# Engineering a nanobody against citrate lyase acyl carrier protein

The starting design is a 123-residue nanobody that sits across a helix and a strand of citrate lyase acyl carrier protein from Streptococcus pyogenes serotype M1. All structures and binding outcomes here are computed predictions, and none comes from an experiment.

Target sequence: MDIKQTAVAGSLESSDLMITVSPNDEQTITITLDSSVEKQFGNHIRQLIHQTLVNLKVTAAKVEAVDKGALDCTIQARTIAAVHRAAGIDQYDWKEIDSWNV

Starting nanobody: EVQLLESGGGEVQPGGSLRLSCAASGFTGSIAASSWYRQAPGKQREWVSTIYSDGSTRYAESVKGRFTISRDNAKNTLYLQMSSLRAEDTAVYYCATRIESESYGTVSYNTYWGQGTLVTVKP

Predicted complex (target, then binder):
């Protein structure tokens, strides 16, 4: 999916993640994370965001995320929503998304 | 300098098997994900399969059950075992490796591509 515009999903509430996805001219993915659980889970949260982007076939994006202790399912859901909004796509391939086994 | 070298392509009859390799060298940092893509003549490049650093794998629907992605971490080599090959599998196959680097709370995932290896499934 091509990231065409800046979009946001989620909130700054407890147990949520706010994620902003923007175009990246450098043809790379960058993830900046501010998490209340950084010490224990920061690497996991970044890896989960990155895996979600790769599964959506994103090749270039700037990602800024603020995490207030979100569960993995919330992180994934917010990332999916932000990417679709940023790509201008309103049709979700739920068969594909549901096939993402860990 | 990061280098990805694909090998193992060739000609095969329908129903045949091939094993592709992609050796990665010249990088610093961690491999976050490695993928195979393919491009048939006159078509857009399409995703085939991905393996993540945690060992999880994904496949395009068109290759599920026929292709297996794997990695040898000691050799930094990515593999694609292809079986039950069909004419529509004819393409140049590319490996892509995403290497992470970190700078003060920002992690970059840089994608590097190989030059490709040709797979031809004869009629």
């Amino acid at each position: 999916m091509d990231i065409k515009q800046t979009a946001v999903a989620g909130s700054l509430e407890s147990s949520d993640l706010m994620i902003t996805v923007s175009p990246n001219d450098e043809q790379t993915i960058t993830i900046t994370l501010d998490s209340s659980v950084e010490k224990q889970f920061g690497n996991h949260i970044r890896q989960l965001i990155h895996q979600t982007l790769v599964n959506l076939k994103v090749t270039a994006a700037k990602v800024e995320a603020v995490d207030k202790g979100a569960l993995d399912c919330t992180i994934q859901a917010r990332t999916i929503a932000a990417v679709h909004r940023a790509a201008g796509i309103d049709q979700y391939d739920w068969k594909e998304i549901d096939s993402w086994n860990v | 300098e990061v280098q990805l070298l694909e090998s193992g392509g060739g000609e095969v009859q329908p129903g045949g098997s091939l094993r592709l390799s992609c050796a990665a060298s010249g990088f610093t940092g961690s491999i976050a994900a490695s993928s195979w893509y393919r491009q048939a003549p006159g078509k857009q490049r399409e995703w085939v399969s991905t393996i993540y650093s945690d060992g999880s794998t994904r496949y395009a629907e068109s290759v599920k059950g026929r292709f297996t992605i794997s990695r040898d971490n000691a050799k930094n080599t990515l593999y694609l075992q292809m079986s039950s090959l069909r004419a529509e599998d004819t393409a140049v196959y590319y490996c892509a490796t995403r290497i992470e680097s970190e700078s003060y709370g920002t992690v970059s995932y840089n994608t590097y591509w190989g030059q490709g290896t040709l797979v031809t499934v004869k009629p």

Numbering is sequential along each chain, and residues belong to the nanobody unless marked as the target's. CDR3 pairs with the strand through backbone hydrogen bonds from Val107 and Tyr109 to target Ile31 and Ile29. Tyr52 and Asp54 of CDR2 face the helix, as does Arg98 of CDR3. Arg58 of CDR2 forms a salt bridge with target Glu96, and framework Trp47 rests against target Lys57.

1. Tyr52→His + Arg98→Glu + Thr106→Lys + Ser108→Thr. The predicted interaction with the target benefits, and this mutant becomes the current lead. His52 keeps the hydrogen bond to target Asn55 but loses one to the backbone of target Gln51. Glu98 leaves target Val54 and hydrogen-bonds to target His50, plausibly a better partner for a carboxylate than for arginine. Lys106 gives up a bond to target Thr32 and, with Thr108, lies against target Thr30. No single mutation can be credited.

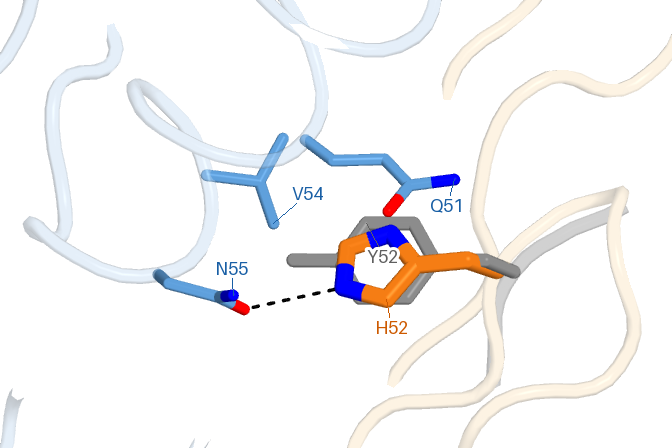
Tyr52→His beside target Gln51, Val54 and Asn55, with the old side chain gray, the new one orange and target residues blue. Dashes in these pictures mark polar contacts in a single prediction; the text follows the consensus of the predictions, so the two can differ.

2. Ser53→Asn + Val107→Thr. This mutant is predicted to bind about as well as the current lead, which is retained. Asn53 only grazes the helix, while Thr107 preserves the backbone pairing but loses contact with target Arg46. The Arg58 salt bridge and Glu98 hydrogen bond disappear, perhaps offset by new contacts with target Trp100.

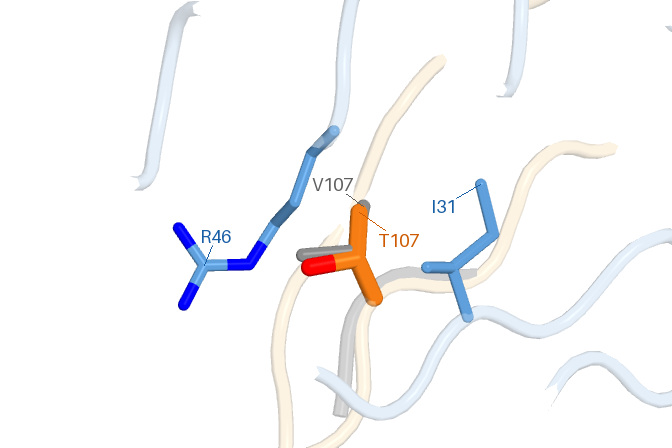
Val107→Thr with target Ile31 and Arg46.

3. His52→Tyr + Arg58→Ser + Val107→Ile + Thr108→Asp. Computed binding is far weaker than that of the current lead, and the mutations are dropped. The nanobody cannot be placed reliably, so its new contacts are unknown. Serine is probably too short to replace Arg58 against target Asn55, Glu96 and Trp100.

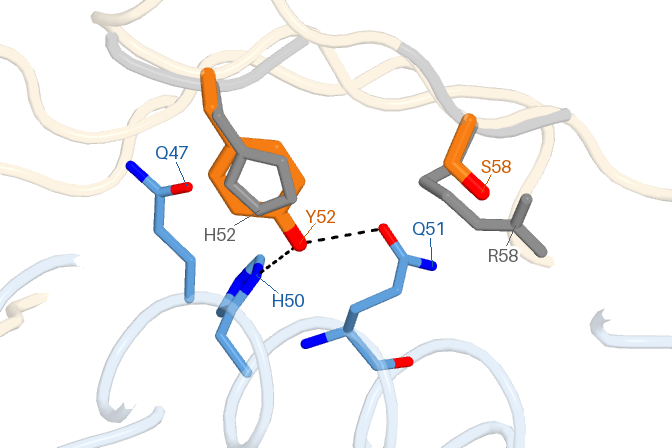
His52→Tyr + Arg58→Ser near target Gln47, His50 and Gln51, with the old binder laid onto the new pose.

4. Tyr104→Pro + Val107→Thr + Asn110→Arg. The predicted effect is beneficial, and all three mutations enter the current lead. Arg110 rests on target Thr28, which asparagine only brushed. Thr107 again keeps its backbone bond and leaves target Arg46. Position 104 makes no lasting contact before or after, although proline may help by stiffening the loop.

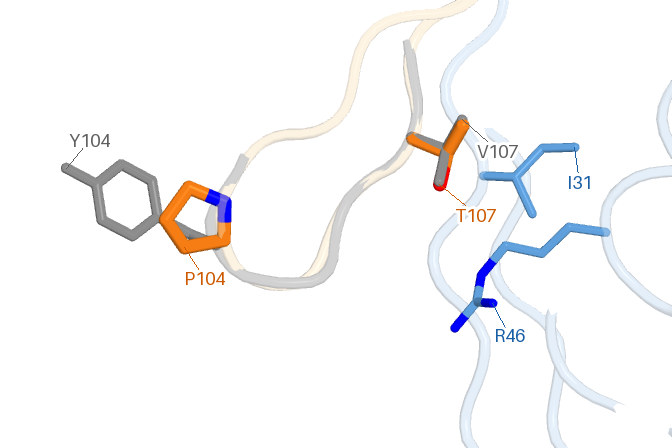
Val107→Thr + Tyr104→Pro with target Ile31 and Arg46.

5. Thr57→Ile + Thr111→Arg. The modelled interaction improves, making this the current lead. Position 57 still has no steady partner, and Arg111, like the threonine before it, only skims target Thr59. The contacts do not explain the gain.

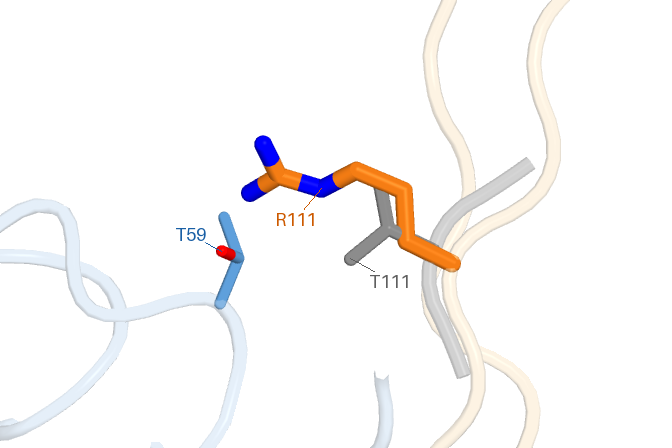
Thr111→Arg beside target Thr59.

6. His52→Tyr + Glu98→Gln + Lys106→Thr + Thr108→Asp. This mutant is expected to bind less avidly than the current lead and is set aside. Tyr52 reproduces the histidine's contacts, while Gln98, Thr106 and Asp108 trade packing for hydrogen bonds to target His50, Thr32 and Thr30, respectively. Gly105 gains a backbone bond and Arg110 a salt bridge. These polar contacts may fail to repay the cost of shedding water.

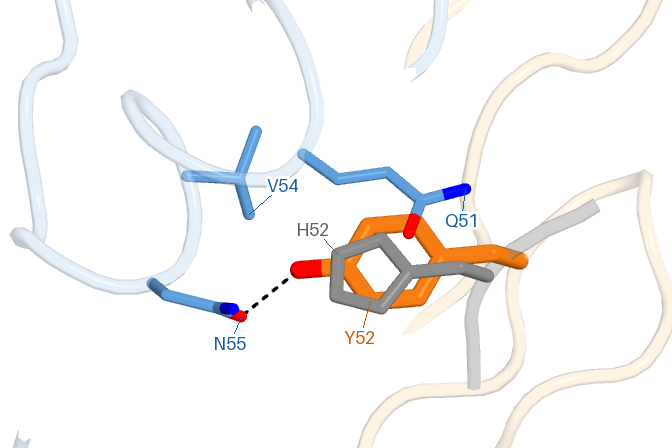
His52→Tyr with target Gln51, Val54 and Asn55.

7. Ala32→Ser + Arg58→Asp + Tyr109→Val. Predicted binding is far weaker, and the current lead stands. No dependable structure emerges, so only the old contacts offer clues. Asp58 could repel target Glu96, and valine probably cannot span target Ile29, Ile31 and His50 as the tyrosine ring does. Ala32, in CDR1, had little contact to lose.

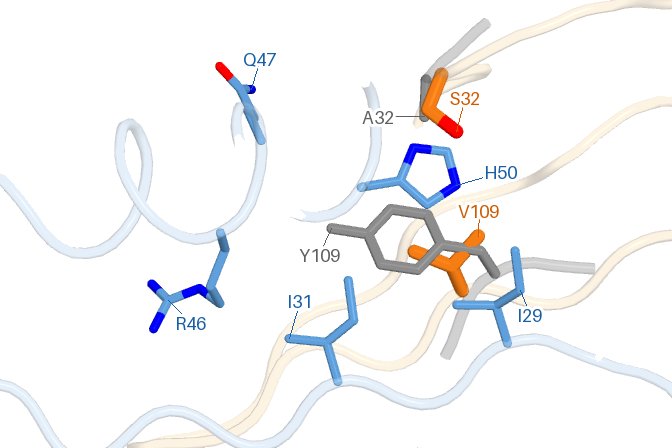
Tyr109→Val + Ala32→Ser with target Ile29, Ile31 and His50.

8. His52→Thr + Arg58→Ile + Lys106→Tyr + Thr107→Trp. The computed verdict is strongly detrimental, and nothing is kept. Thr52 loses target Val54 and Asn55, Ile58 retains packing without the salt bridge, and Ser53 and Asp54 lose their hydrogen bonds to the helix. Tyr106 stays on target Thr30 and Trp107 reaches target Arg46, apparently too little to offset the CDR2 losses.

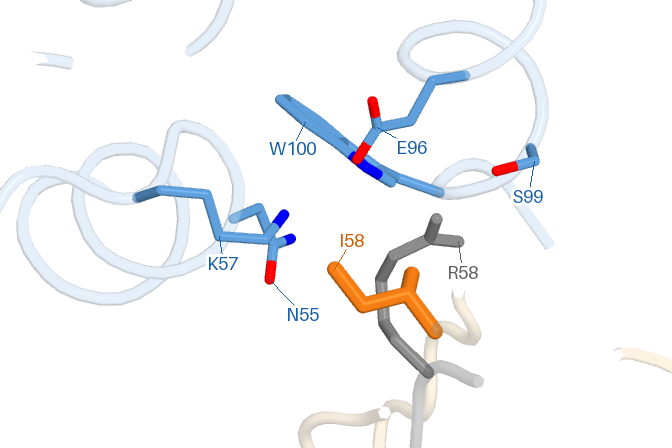
Arg58→Ile with target Asn55, Glu96 and Trp100.

9. Arg58→Ser + Lys106→Arg + Thr107→Ile + Thr108→Asp. The predicted interaction suffers greatly, leaving the current lead in place. CDR3 stays engaged: Arg106 and Asp108 contact target Thr30, and Ile107 adds target Arg46. Ser58, however, loses target Glu96 and Trp100 and scarcely reaches target Asn55, making it the likeliest cause.

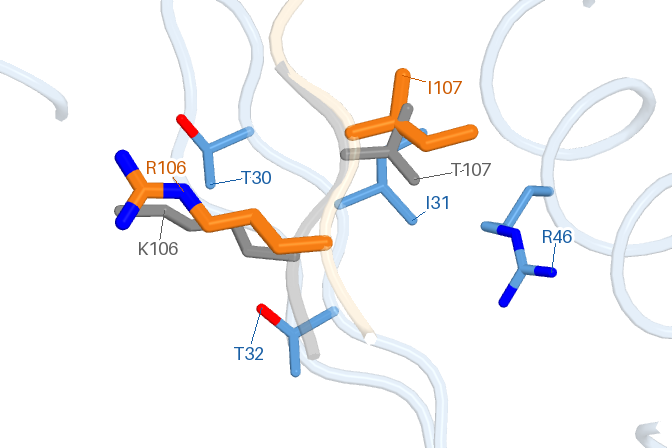
Thr107→Ile + Lys106→Arg with target Thr30, Ile31, Thr32 and Arg46.

10. His52→Tyr + Arg58→Ser + Ser101→Thr + Lys106→Arg. This mutant is expected to bind far less avidly than the current lead and is discarded. Tyr52 and Arg106 preserve the earlier contacts, and position 101 has no stable partner either way. Suspicion again falls on Ser58, which forfeits both arginine's charge and the packing of its long side chain.

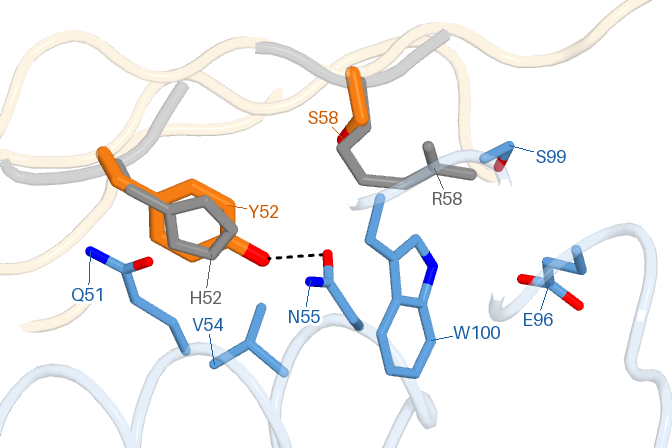
His52→Tyr + Arg58→Ser with target Gln51, Val54, Asn55, Glu96 and Trp100.

11. Ala33→Arg + His52→Thr + Gly105→Thr. Modelled binding is far weaker than that of the current lead, which stays. Arg33 reaches from CDR1 to target His50, Gln51 and Val54, but Thr52 nearly leaves the helix, and Trp47, Ser53 and Asp54 lose contacts. Thr105 remains marginal. The bulky arginine may displace CDR2, or the short Thr52 may fail to hold it.

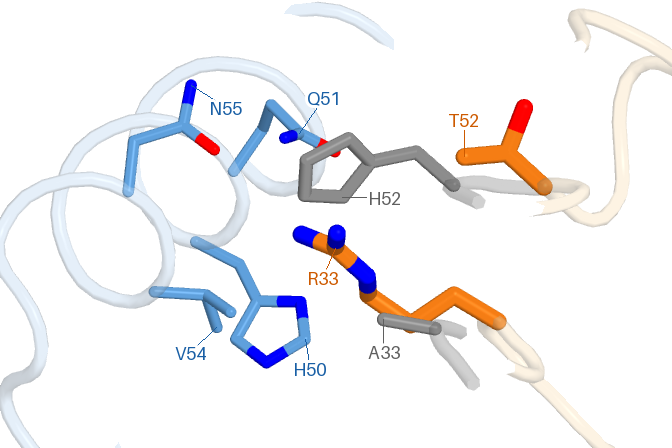
Ala33→Arg + His52→Thr with target His50, Gln51, Val54 and Asn55.

12. Glu102→Asp + Arg110→Gln. The predicted effect is slightly detrimental, so neither mutation is adopted. Position 102 has no persistent contact in either form, and Gln110 still lies against target Thr28. Losing the positive charge may matter, but the contacts show no clear cause.

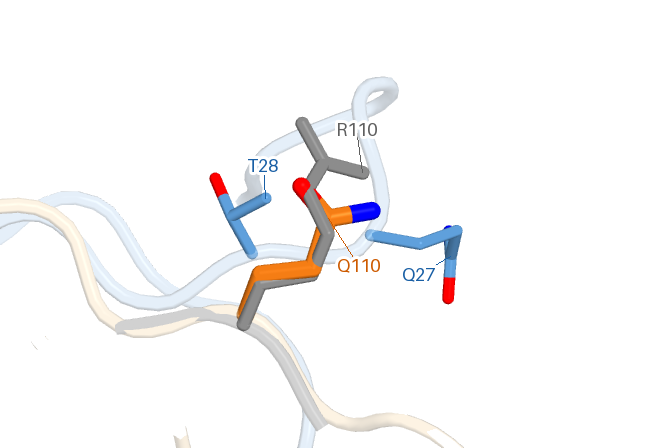
Arg110→Gln beside target Gln27 and Thr28.

13. Glu98→Ser + Thr107→Trp + Tyr109→Thr. The computed interaction suffers severely, and the current lead is unchanged. The mutant's placement is too uncertain to assign contacts. Glu98 and Tyr109 both lay against target His50, and the tyrosine also covered target Ile29 and Ile31, so smaller residues probably leave that patch poorly filled.

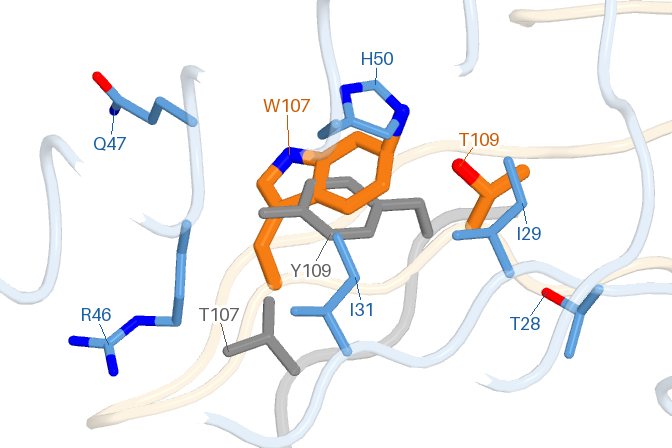
Tyr109→Thr + Thr107→Trp with target Ile29, Ile31, Arg46 and His50.

14. His52→Asn + Ser53→His + Arg58→Leu. This mutant is predicted to bind less avidly than the current lead and is not kept. Asn52 maintains the bond to target Asn55 but loses target Val54, while His53 and Asp54 lack the earlier bonds to target Gln47 and Gln51. Leu58 still meets target Asn55 and Trp100 but cannot form a salt bridge.

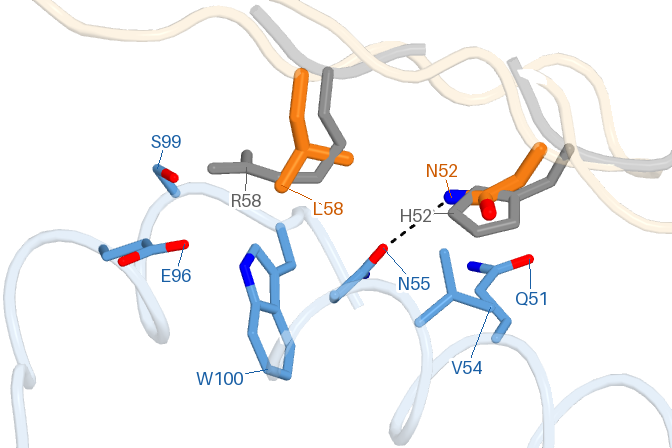
Arg58→Leu + His52→Asn with target Gln51, Val54, Asn55, Glu96 and Trp100.

The best design is mutant 5, which includes the mutations of mutants 1 and 4. Its interface is modelled with confidence, and its predicted binding is far better than that of the starting design.

Final nanobody: EVQLLESGGGEVQPGGSLRLSCAASGFTGSIAASSWYRQAPGKQREWVSTIHSDGSIRYAESVKGRFTISRDNAKNTLYLQMSSLRAEDTAVYYCATEIESESPGKTTYRRYWGQGTLVTVKP

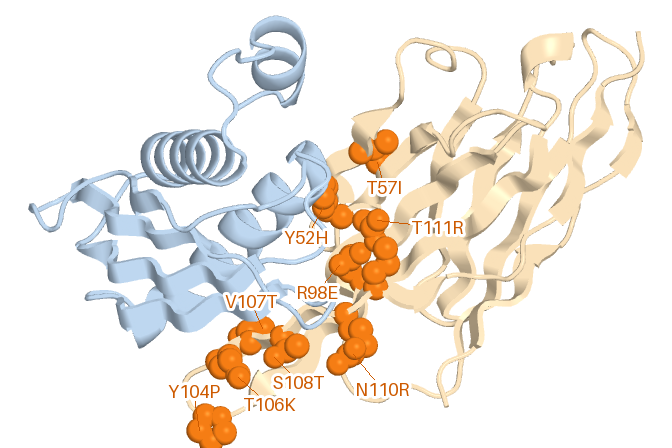
The final complex, with the target pale blue, the nanobody pale orange and side chains that differ from the start as orange spheres.

Along the target's strand, the predictions favor backbone pairing through positions 107 and 109, with an aromatic Tyr109 covering target Ile29, Ile31 and His50. Valine and threonine both serve at 107. Lys106, Thr108 and Arg110 line target Thr28 and Thr30, while Pro104, Ile57 and Arg111 accompany gains without substantial contacts.

At the helix, they favor His52 against target Gln51, Val54 and Asn55, small hydrogen-bonding residues at 53, 54 and 56, and Glu98 beside target His50. Position 58 appears to need a long, positive side chain that reaches target Asn55, Glu96 and Trp100.

The predictions argue against replacing Arg58, shrinking Tyr109, or introducing Thr52 or Asp108. Every mutant with one of these changes fares worse, although none tests the change alone.